# Point mutations in a minibinder for a SpxH family protein

The target is a ClpXP adapter SpxH family protein from Bacillaceae.

Target sequence: MSVNQTGPKHNHTQPKEAQYSFFDLLKKPIEIYMFTDPLCPEAWSLDPIMRKLQLEYGRFFTIRPILTGKWSYIYQDDLHTPKKLKAQWEKTACVTGVCCDGDLWIENPVSYPVNVSIAIKTAELQGIKAGRRYLRKVQEKLFLYKTDISTDDELIQIAQDVHLDIDEFKRDLHSDTAKKALRCDLNLTKEMDVDHTPSLVFFNEDDEDEGLKLSGAIRMRFMSKF

Starting binder sequence: MEDEFIDKRIKLLKKVVSEGADDSDFLELFIQFIESFNEYVKETTDDPDERAEIFKYLLKEYMKIVLKAAKRYEIRRIARRR

Computed backbone of the complex, before any changes:
Amino acid sequence: MSVNQTGPKHNHTQPKEAQYSFFDLLKKPIEIYMFTDPLCPEAWSLDPIMRKLQLEYGRFFTIRPILTGKWSYIYQDDLHTPKKLKAQWEKTACVTGVCCDGDLWIENPVSYPVNVSIAIKTAELQGIKAGRRYLRKVQEKLFLYKTDISTDDELIQIAQDVHLDIDEFKRDLHSDTAKKALRCDLNLTKEMDVDHTPSLVFFNEDDEDEGLKLSGAIRMRFMSKF
Amino acid sequence: MEDEFIDKRIKLLKKVVSEGADDSDFLELFIQFIESFNEYVKETTDDPDERAEIFKYLLKEYMKIVLKAAKRYEIRRIARRR
């Protein structure tokens, strides 16, 4: 069934574009590509806002995590010693106020950064919502509990904690499918000219070719009233 | 006509954008506008379907204005990818 004008009129302030078909009521008006990385504390600082959007306004927003890989390959050069990684997290905590303890890089460093990203894509094979739940649980365990969440045992435990199909998760965790999914995210990051983690790109459903890109550290501030 | 609510929000948004808000301010302001839209729809109707319809309209109009007015941010034509 298709109904082109299903919105009832209320008071005379309603513009004509407020009329919606039945199928328009099923669509979400805004799509947000969230370019992120599970080990990035600046990206973690987005969590309160993104959680608010999902929990309170989720019927109006589709949120798609895209992994940028910024922290996936930190062990492949001399630029990312444990002391430098600690300093990076401490600077971010100072600037943004986000809860992250740089001593993790000395005391219990993440052993396999790329595997964390692969695991998130593995969870996403069970649905975008499953992928988002997995990503958030990774961040909680890393930033709040300072756990090296990158071993297979920990990655599987996280899948159990967020109620994924464990047999599928174990099968997919080291699959070419999960690795290809990560490569697709890396390619999309380059294709959309995203050069900062985190970044948010907003698309309006009515504007297929334009997006609003927000890049940089994002933190909560007290709201002012009009 | 009751366009006064929308007009005031549009004027405030244009002023903030023209004064050079950074990315973090934009997200916080985005949340503030969303909350004000939510309060407006709650005061306007008790029908959940009508609330969703009006909120969706306000949100879409807000995004159109932001895209036209956000000269401080890099605005790029980005093909929708899935």
């Amino acid at each position: 069934m298709s109904v082109n004008q299903t919105g009832p009129k209320h008071n005379h302030t309603q513009p004509k574009e407020a009329q919606y078909s039945f199928f328009d009521l099923l669509k979400k008006p805004i799509e947000i590509y969230m370019f992120t990385d599970p080990l990035c504390p600046e990206a973690w600082s987005l969590d309160p806002i993104m959680r608010k959007l999902q929990l309170e306004y989720g019927r109006f927003f589709t949120i798609r995590p895209i992994l940028t890989g910024k922290w996936s390959y930190i062990y492949q050069d001399d630029l990312h010693t444990p002391k430098k990684l600690k300093a990076q997290w401490e600077k971010t905590a100072c600037v943004t106020g986000v809860c992250c303890d740089g001593d993790l890089w000395i005391e219990n460093p993440v052993s396999y950064p790329v595997n964390v990203s692969i695991a998130i894509k593995t969870a996403e094979l069970q649905g975008i919502k499953a992928g988002r739940r997995y990503l958030r649980k990774v961040q909680e365990k890393l930033f709040l509990y300072k756990t090296d969440i990158s071993t297979d045992d920990e990655l599987i435990q996280i899948a159990q904690d967020v109620h994924l199909d464990i047999d599928e998760f174990k099968r997919d965790l080291h699959s070419d499918t999960a690795k290809k999914a990560l490569r697709c995210d890396l390619n999309l990051t380059k294709e959309m000219d995203v050069d900062h983690t985190p970044s948010l790109v907003f698309f309006n459903e009515d504007d297929e070719d334009e997006g609003l890109k927000l890049s940089g550290a994002i933190r909560m501030r007290f709201m002012s009233k009009f | 006509m009751e366009d006064e609510f929308i007009d005031k929000r549009i004027k405030l948004l244009k002023k903030v954008v023209s004064e050079g808000a950074d990315d973090s301010d934009f997200l916080e302001l985005f949340i503030q506008f969303i909350e004000s839209f939510n309060e407006y729809v709650k005061e306007t109707t008790d029908d959940p379907d009508e609330r969703a319809e009006i909120f969706k309209y306000l949100l879409k109009e807000y995004m159109k204005i932001v895209l036209k007015a956000a000269k401080r941010y890099e605005i790029r034509r980005i093909a929708r990818r899935r």

All structures and binding effects described here are computational predictions, not experimental measurements.

## Trial 1: Leu67→Ile

The predicted consequence of Leu67→Ile, in the binder's third helix, is greatly strengthened binding. Leucine rests against target Gly211 and Leu212; isoleucine keeps both and reaches Glu210. The binder repositions, bringing its Phe26 to target Leu212 and its Val16 to target Phe226 while losing salt bridges to target Arg221. The benefit may therefore come from the overall fit as much as from the new side chain. This variant becomes the working design.

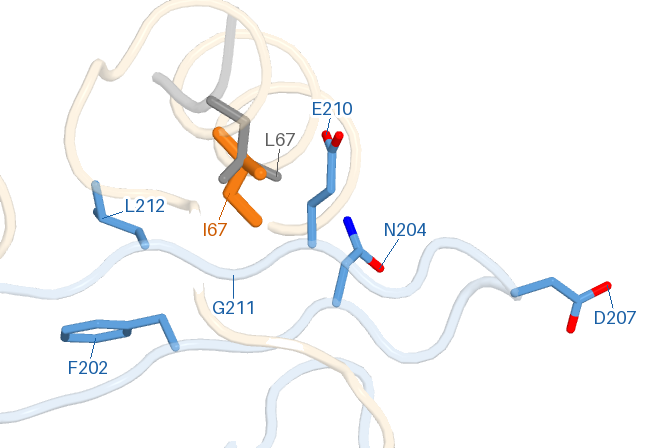
Binder Leu67→Ile, with the old side chain gray, the new one orange and target residues, including Glu210, Gly211 and Leu212, blue. In every panel, a dashed line is a polar contact in that particular model; a bond that most other predictions lack is treated as absent in the text.

## Trial 2: Arg77→Lys

Our model suggests that Arg77→Lys has little effect on recognition of the target. This binder loop residue initially forms a main-chain hydrogen bond with target Asp209, whereas lysine only grazes Glu208 and Asp209. Binder Arg80 also loses its salt bridge to target Glu31. Keeping a positive charge beside the acidic target loop may be sufficient. The working design retains Arg77.

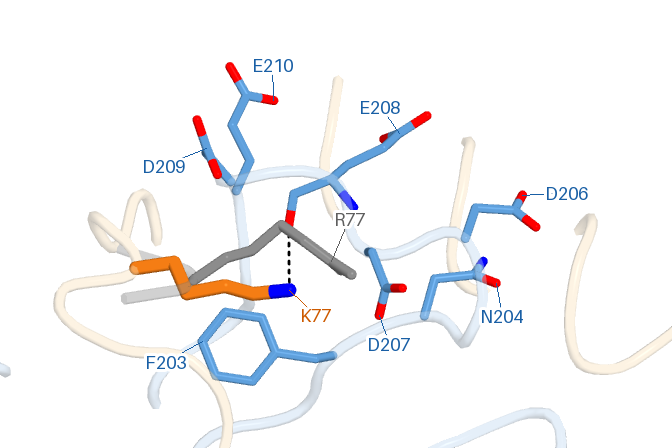
Binder Arg77→Lys beside target Asp206, Asp207, Glu208, Asp209 and Glu210.

## Trial 3: Phe26→Ile

For the Phe26→Ile variant, the computed result is a gain in binding over the working design. Phenylalanine, in the binder's second helix, touches target Leu212 and Leu214; isoleucine keeps only Leu214. The binder settles differently, and its Asp25 pairs with target Arg219. A smaller aliphatic group may seat this helix better than a ring does, even with less reach. The mutation is carried forward.

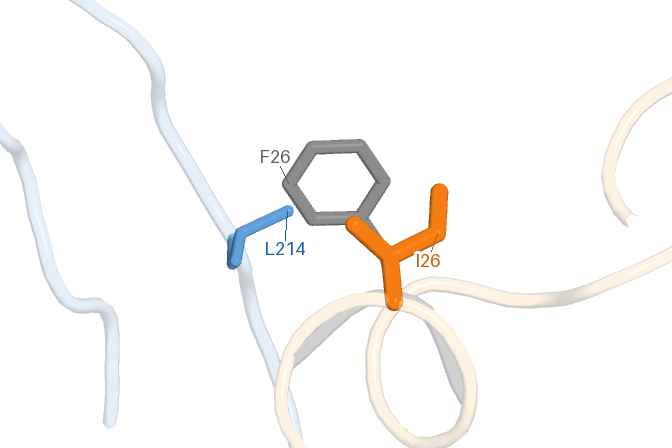
Binder Phe26→Ile near target Leu214, with the old binder superimposed on the new pose.

## Trial 4: Phe55→Leu

Phe55→Leu is predicted to be strongly affinity-reducing. In the binder's third helix, phenylalanine lies against target Tyr57 and Phe60, but leucine retains only Phe60. A new contact between binder Leu59 and target Phe60 does not compensate. This aromatic patch appears to need the breadth of a ring, and Phe55 stays.

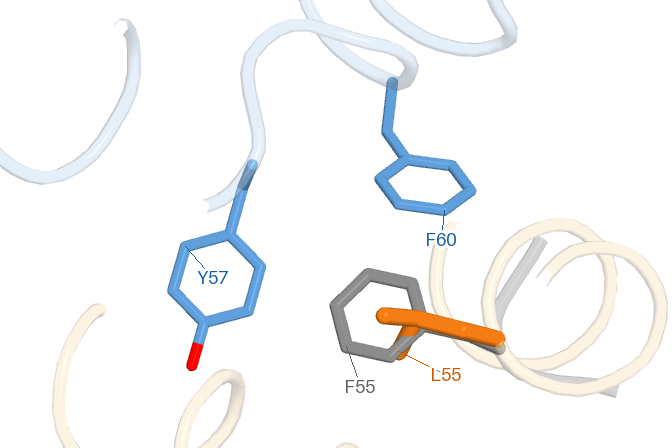
Binder Phe55→Leu with target Tyr57 and Phe60.

## Trial 5: Ile26→Leu

The expected consequence of Ile26→Leu is strengthened binding. Both side chains contact target Leu214, so the local contacts do not explain the gain, although leucine generally suits a helix better than β-branched isoleucine. Elsewhere, binder Lys60 reaches target Glu205 and binder Arg81 hydrogen-bonds to target Tyr33, while binder Ile67 leaves target Gly211. The working design now carries Ile67 and Leu26.

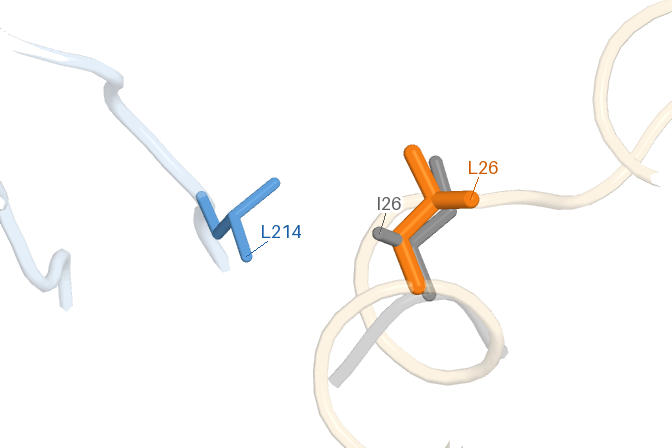
Binder Ile26→Leu next to target Leu214.

## Trial 6: Asp25→Tyr

Our model suggests that Asp25→Tyr severely hinders recognition of the target. Aspartate in the binder's second helix forms a salt bridge with target Arg219, whereas neutral tyrosine finds no lasting partner. The binder moves, and its Ile31 separates from target Phe222. The charge pair probably helps position this helix, and Asp25 is kept.

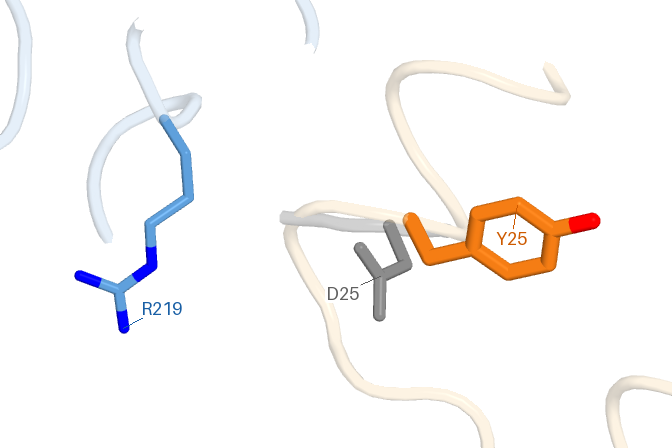
Binder Asp25→Tyr near target Arg219.

## Trial 7: Asn38→Arg

Modelled binding of the Asn38→Arg variant shows a loss relative to the working design. Asparagine in the binder's second helix rests on target Tyr57. Arginine keeps this contact and adds a hydrogen bond to Tyr57 and a salt bridge to target Glu56, but brings positive charge close to target Lys52. Repulsion may outweigh these additions, as may an accompanying shift that breaks the main-chain bond between binder Arg77 and target Lys213. Asn38 remains.

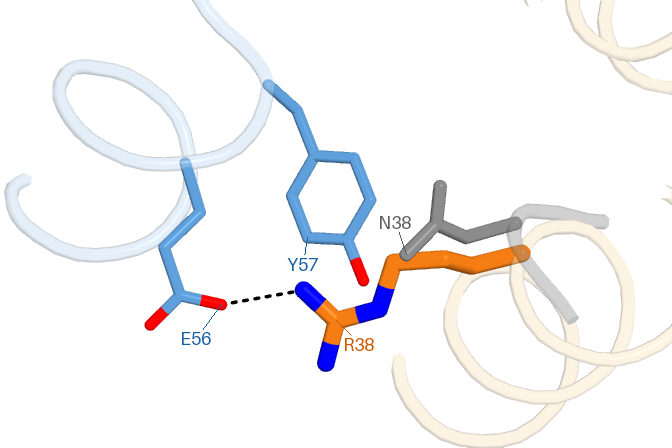
Binder Asn38→Arg with target Glu56 and Tyr57.

## Trial 8: Arg76→Tyr

Arg76→Tyr is classed as affinity-reducing in the predictions. In this binder loop, arginine only brushes target Lys213, and tyrosine makes similarly marginal contact with target Asp209. The cost may arise farther away, since the repositioned binder loses the contact of its Leu27 with target Ile49 and the salt bridge from its Glu28 to target Arg221. The mutation is dropped.

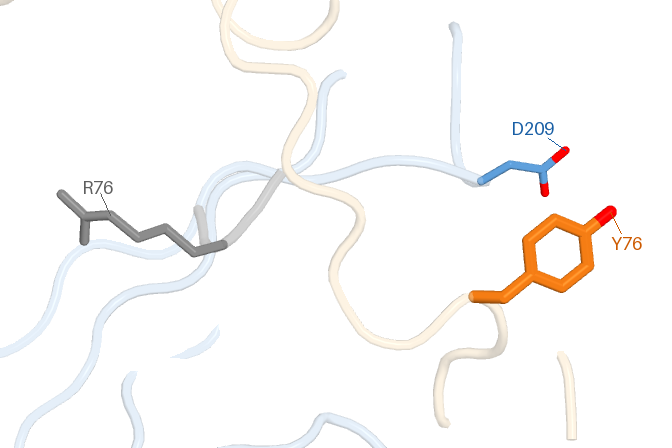
Binder Arg76→Tyr near target Asp209, with the old binder overlaid on the new pose.

## Trial 9: Asp47→Tyr

The predicted consequence of Asp47→Tyr is essentially preserved binding. Aspartate in this binder loop has no persistent target partner. Tyrosine meets target His12 and binder Glu50 engages target Asn11, while binder Ile31 loses target Phe222. Contacts with the target's polar N-terminal segment seem to offer little net benefit, and the working design is unchanged.

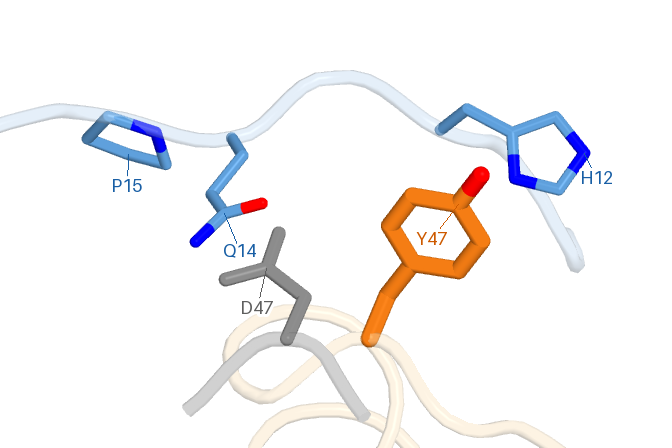
Binder Asp47→Tyr beside target His12, Gln14 and Pro15.

## Trial 10: Asp7→Glu

Our model suggests that Asp7→Glu hinders recognition of the target. Neither acidic side chain engages the target consistently from the binder's first helix. Binder Glu28 loses its salt bridge to target Arg221 and binder Ile31 gains target Phe226, but no direct contact links these changes to the mutation. Asp7 is retained.

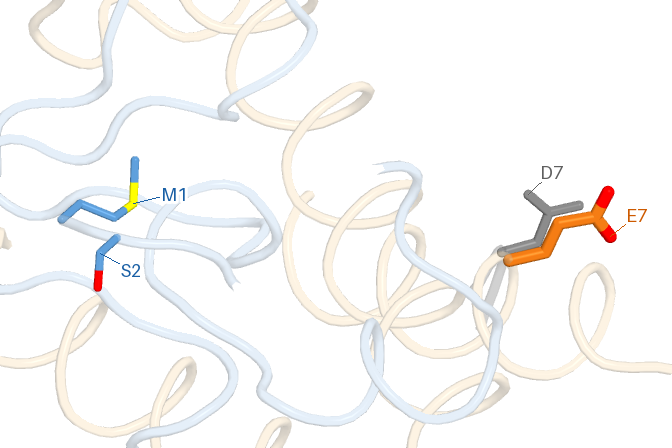
Binder Asp7→Glu with target Met1 and Ser2.

## Trial 11: Ile78→Asn

With Ile78→Asn, predicted binding falls below that of the working design. Isoleucine in the binder's short C-terminal strand leans against target Glu210, while asparagine makes no sustained contact. The binder also shifts, losing the hydrogen bond from its Ser24 to the backbone of target Ala217. A nonpolar, β-branched residue may better support both the strand and its contact with the target. Ile78 stays.

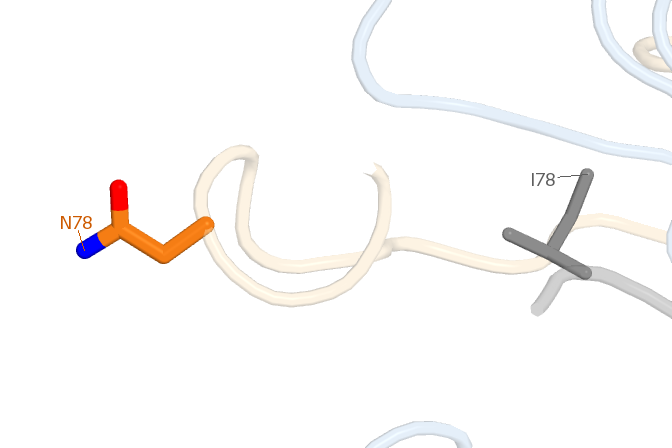
Binder Ile78→Asn, with the old binder superimposed on the new pose and no target residue near enough to draw.

## Trial 12: Leu59→Trp

The model marks Leu59→Trp as strongly affinity-reducing. Leucine in the binder's third helix fits against target Ile30 and Phe61, and tryptophan additionally reaches Phe202. However, the binder is displaced: its Asp23 leaves target Leu214 and Ser215, and its Leu27 leaves target Ile49. The large indole probably crowds the site and disturbs the neighbouring binder helix. The mutation is not adopted.

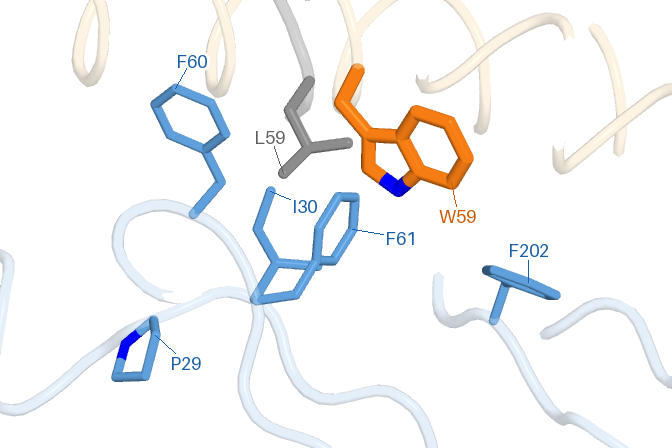
Binder Leu59→Trp among target Pro29, Ile30, Phe60, Phe61 and Phe202.

## Trial 13: Asp3→Asn

The computed consequence of Asp3→Asn is weakened binding. The mutation removes a charge near the start of the binder's first helix, where neither residue holds a target contact. The binder adjusts its position, and its Lys71 loses a salt bridge to target Glu210. Local contacts do not account for this distant effect. Asp3 is kept.

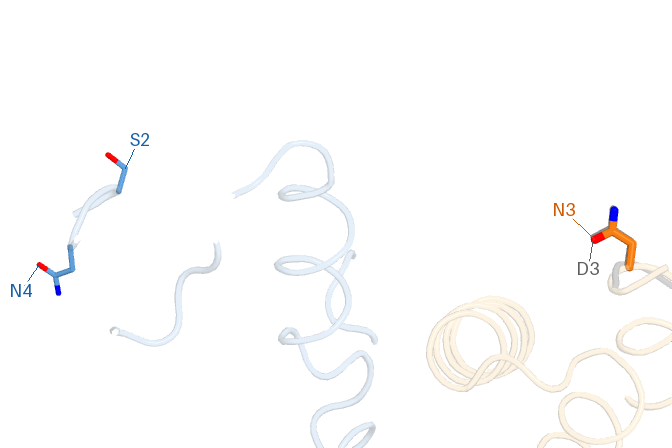
Binder Asp3→Asn with target Ser2 and Asn4.

## Trial 14: Asp3→Glu

Our model suggests that Asp3→Glu also hinders recognition of the target. Glutamate preserves the charge but, like aspartate, has no stable target partner. As the binder moves, its Ser24 loses target Ala217 and its Lys56 loses target Phe60. Charge alone cannot explain the outcomes of both mutations at this position, and the preference for aspartate remains unexplained. The working design is unchanged.

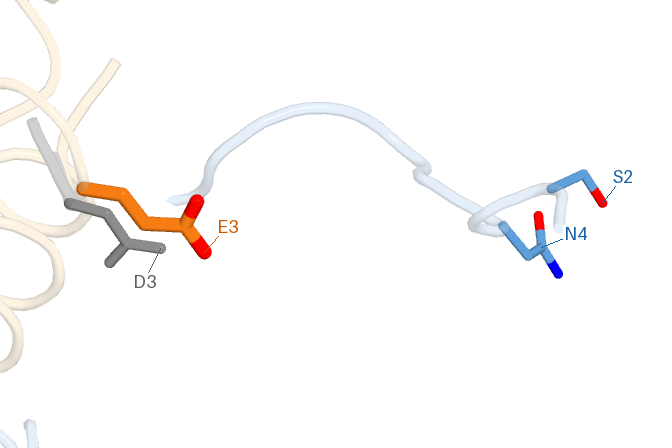
Binder Asp3→Glu with target Ser2 and Asn4.

## Trial 15: Ile78→His

For the Ile78→His variant, the model gives a loss of binding relative to the working design. Like asparagine, histidine fails to maintain isoleucine's contact with target Glu210. The binder shifts, and the main-chain bond from its Arg77 to target Lys213 disappears. Both polar replacements are consistent with a preference for a nonpolar, strand-favoring side chain, and Ile78 remains.

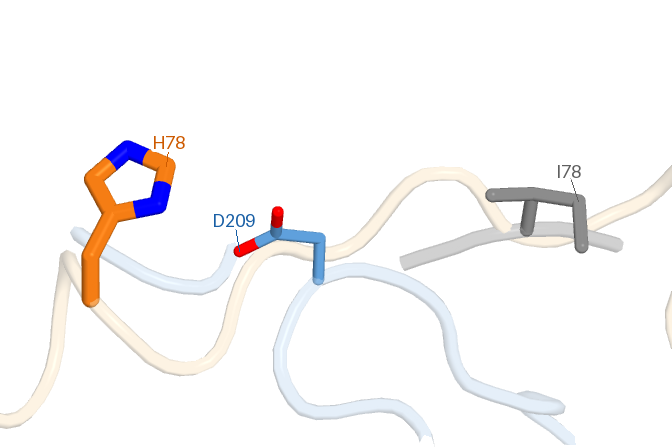
Binder Ile78→His near target Asp209, with the old binder overlaid on the new pose.

## Trial 16: Ala70→Trp

Ala70→Trp is expected to be affinity-reducing. Alanine in the binder's third helix lies just within reach of target Leu212, yet the much larger tryptophan establishes no lasting contact. Binder Met63 and Val66 also lose Leu212 in the altered arrangement, suggesting that the added bulk disrupts an existing hydrophobic fit. Ala70 is retained.

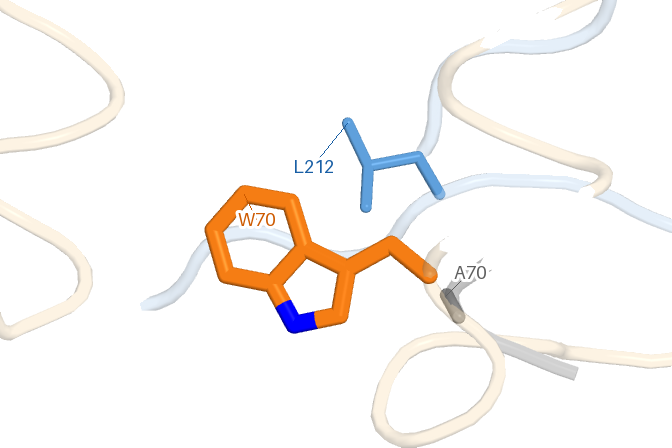
Binder Ala70→Trp near target Leu212.

## Trial 17: Leu59→Phe

The modelled consequence of Leu59→Phe is greatly weakened binding. Like tryptophan, phenylalanine keeps leucine's contacts with target Ile30 and Phe61 and adds Phe202. The binder again moves, with its Leu27 leaving target Ile49 and its Ile31 leaving target Lys52 and Leu53. Either ring thus appears to gain local contact at the expense of the second helix. Leu59 stays.

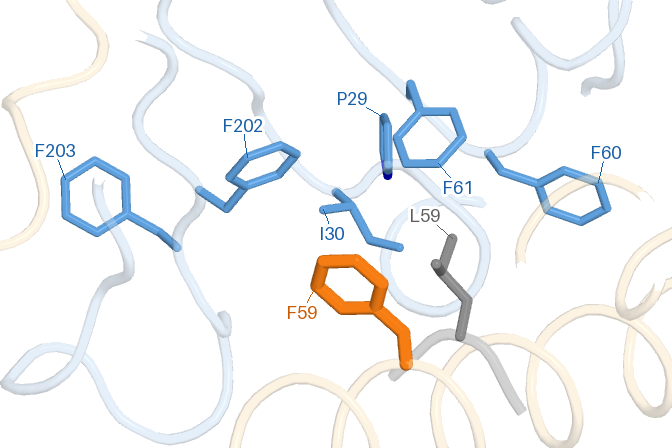
Binder Leu59→Phe among target Pro29, Ile30, Phe60, Phe61 and Phe202.

## Trial 18: Glu61→Gln

Our model suggests that Glu61→Gln hinders recognition of the target. Neither side chain makes a persistent target contact from the binder's third helix. In the shifted complex, neighbouring binder Lys60 loses its salt bridge to target Glu205, and binder Met63 leaves target Leu212. The effect of removing the charge is presumably indirect, and Glu61 is kept.

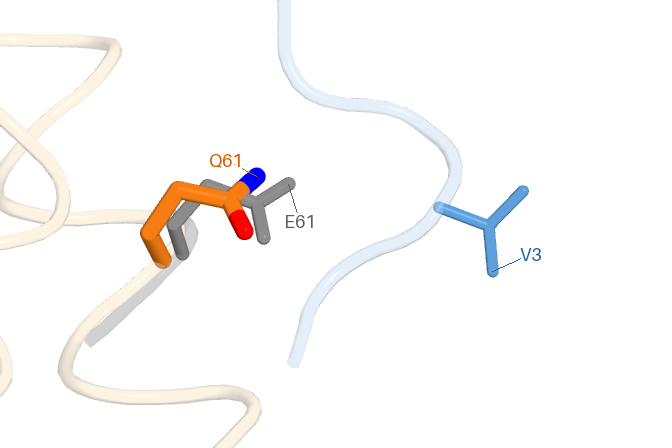
Binder Glu61→Gln with target Val3.

## Final design

The best design overall is that of trial 5, carrying Leu67→Ile and Phe26→Leu, the latter reached by way of isoleucine. Its predicted binding is far better than that of the starting binder, and its interface is modelled with confidence.

Final binder sequence: MEDEFIDKRIKLLKKVVSEGADDSDLLELFIQFIESFNEYVKETTDDPDERAEIFKYLLKEYMKIVIKAAKRYEIRRIARRR

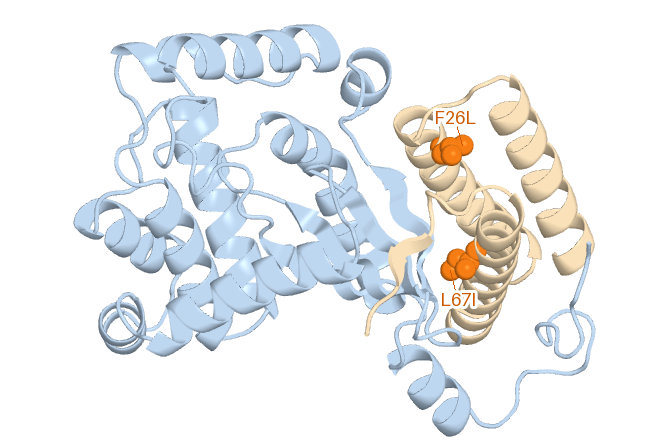
The final complex, with the target pale blue, the binder pale orange and the side chains that differ from the start shown as orange spheres.

## What the predictions favor

The predictions favor a closely fitted hydrophobic core supplied by the binder's second and third helices. Binder Leu27 and Ile31 cover target Ile49 and Leu53, binder Phe30 and Ile34 meet target Phe61, and binder Met63 and Val66 cover target Leu212. Binder position 55 favors an aromatic ring against target Tyr57 and Phe60, whereas position 59 favors leucine over either ring tested. At binder position 26, beside target Leu214, leucine is preferred to isoleucine, and isoleucine to phenylalanine. Isoleucine is favored at position 67, perhaps through overall fit, since it holds no steady target contact in the final model.

Around this core, the models favor an acidic binder residue at position 25 opposite target Arg219. They also pair binder Glu28 and Glu35 with target Arg221 and Lys52, and place binder Lys60, Lys71 and Arg80 against the acidic target stretch from Glu205 to Glu210. The binder's C-terminal segment forms main-chain hydrogen bonds with the target and favors isoleucine over the polar residues tested at position 78.

The predictions disfavor bulky rings at binder positions 59 and 70, tyrosine at 25 and 76, and arginine at 38, close to target Lys52. Even conservative mutations at binder positions 3, 7 and 61, which lack steady target contacts, lower predicted binding. Added contacts are not enough in themselves, and the models favor side chains that let both interface helices stay seated together.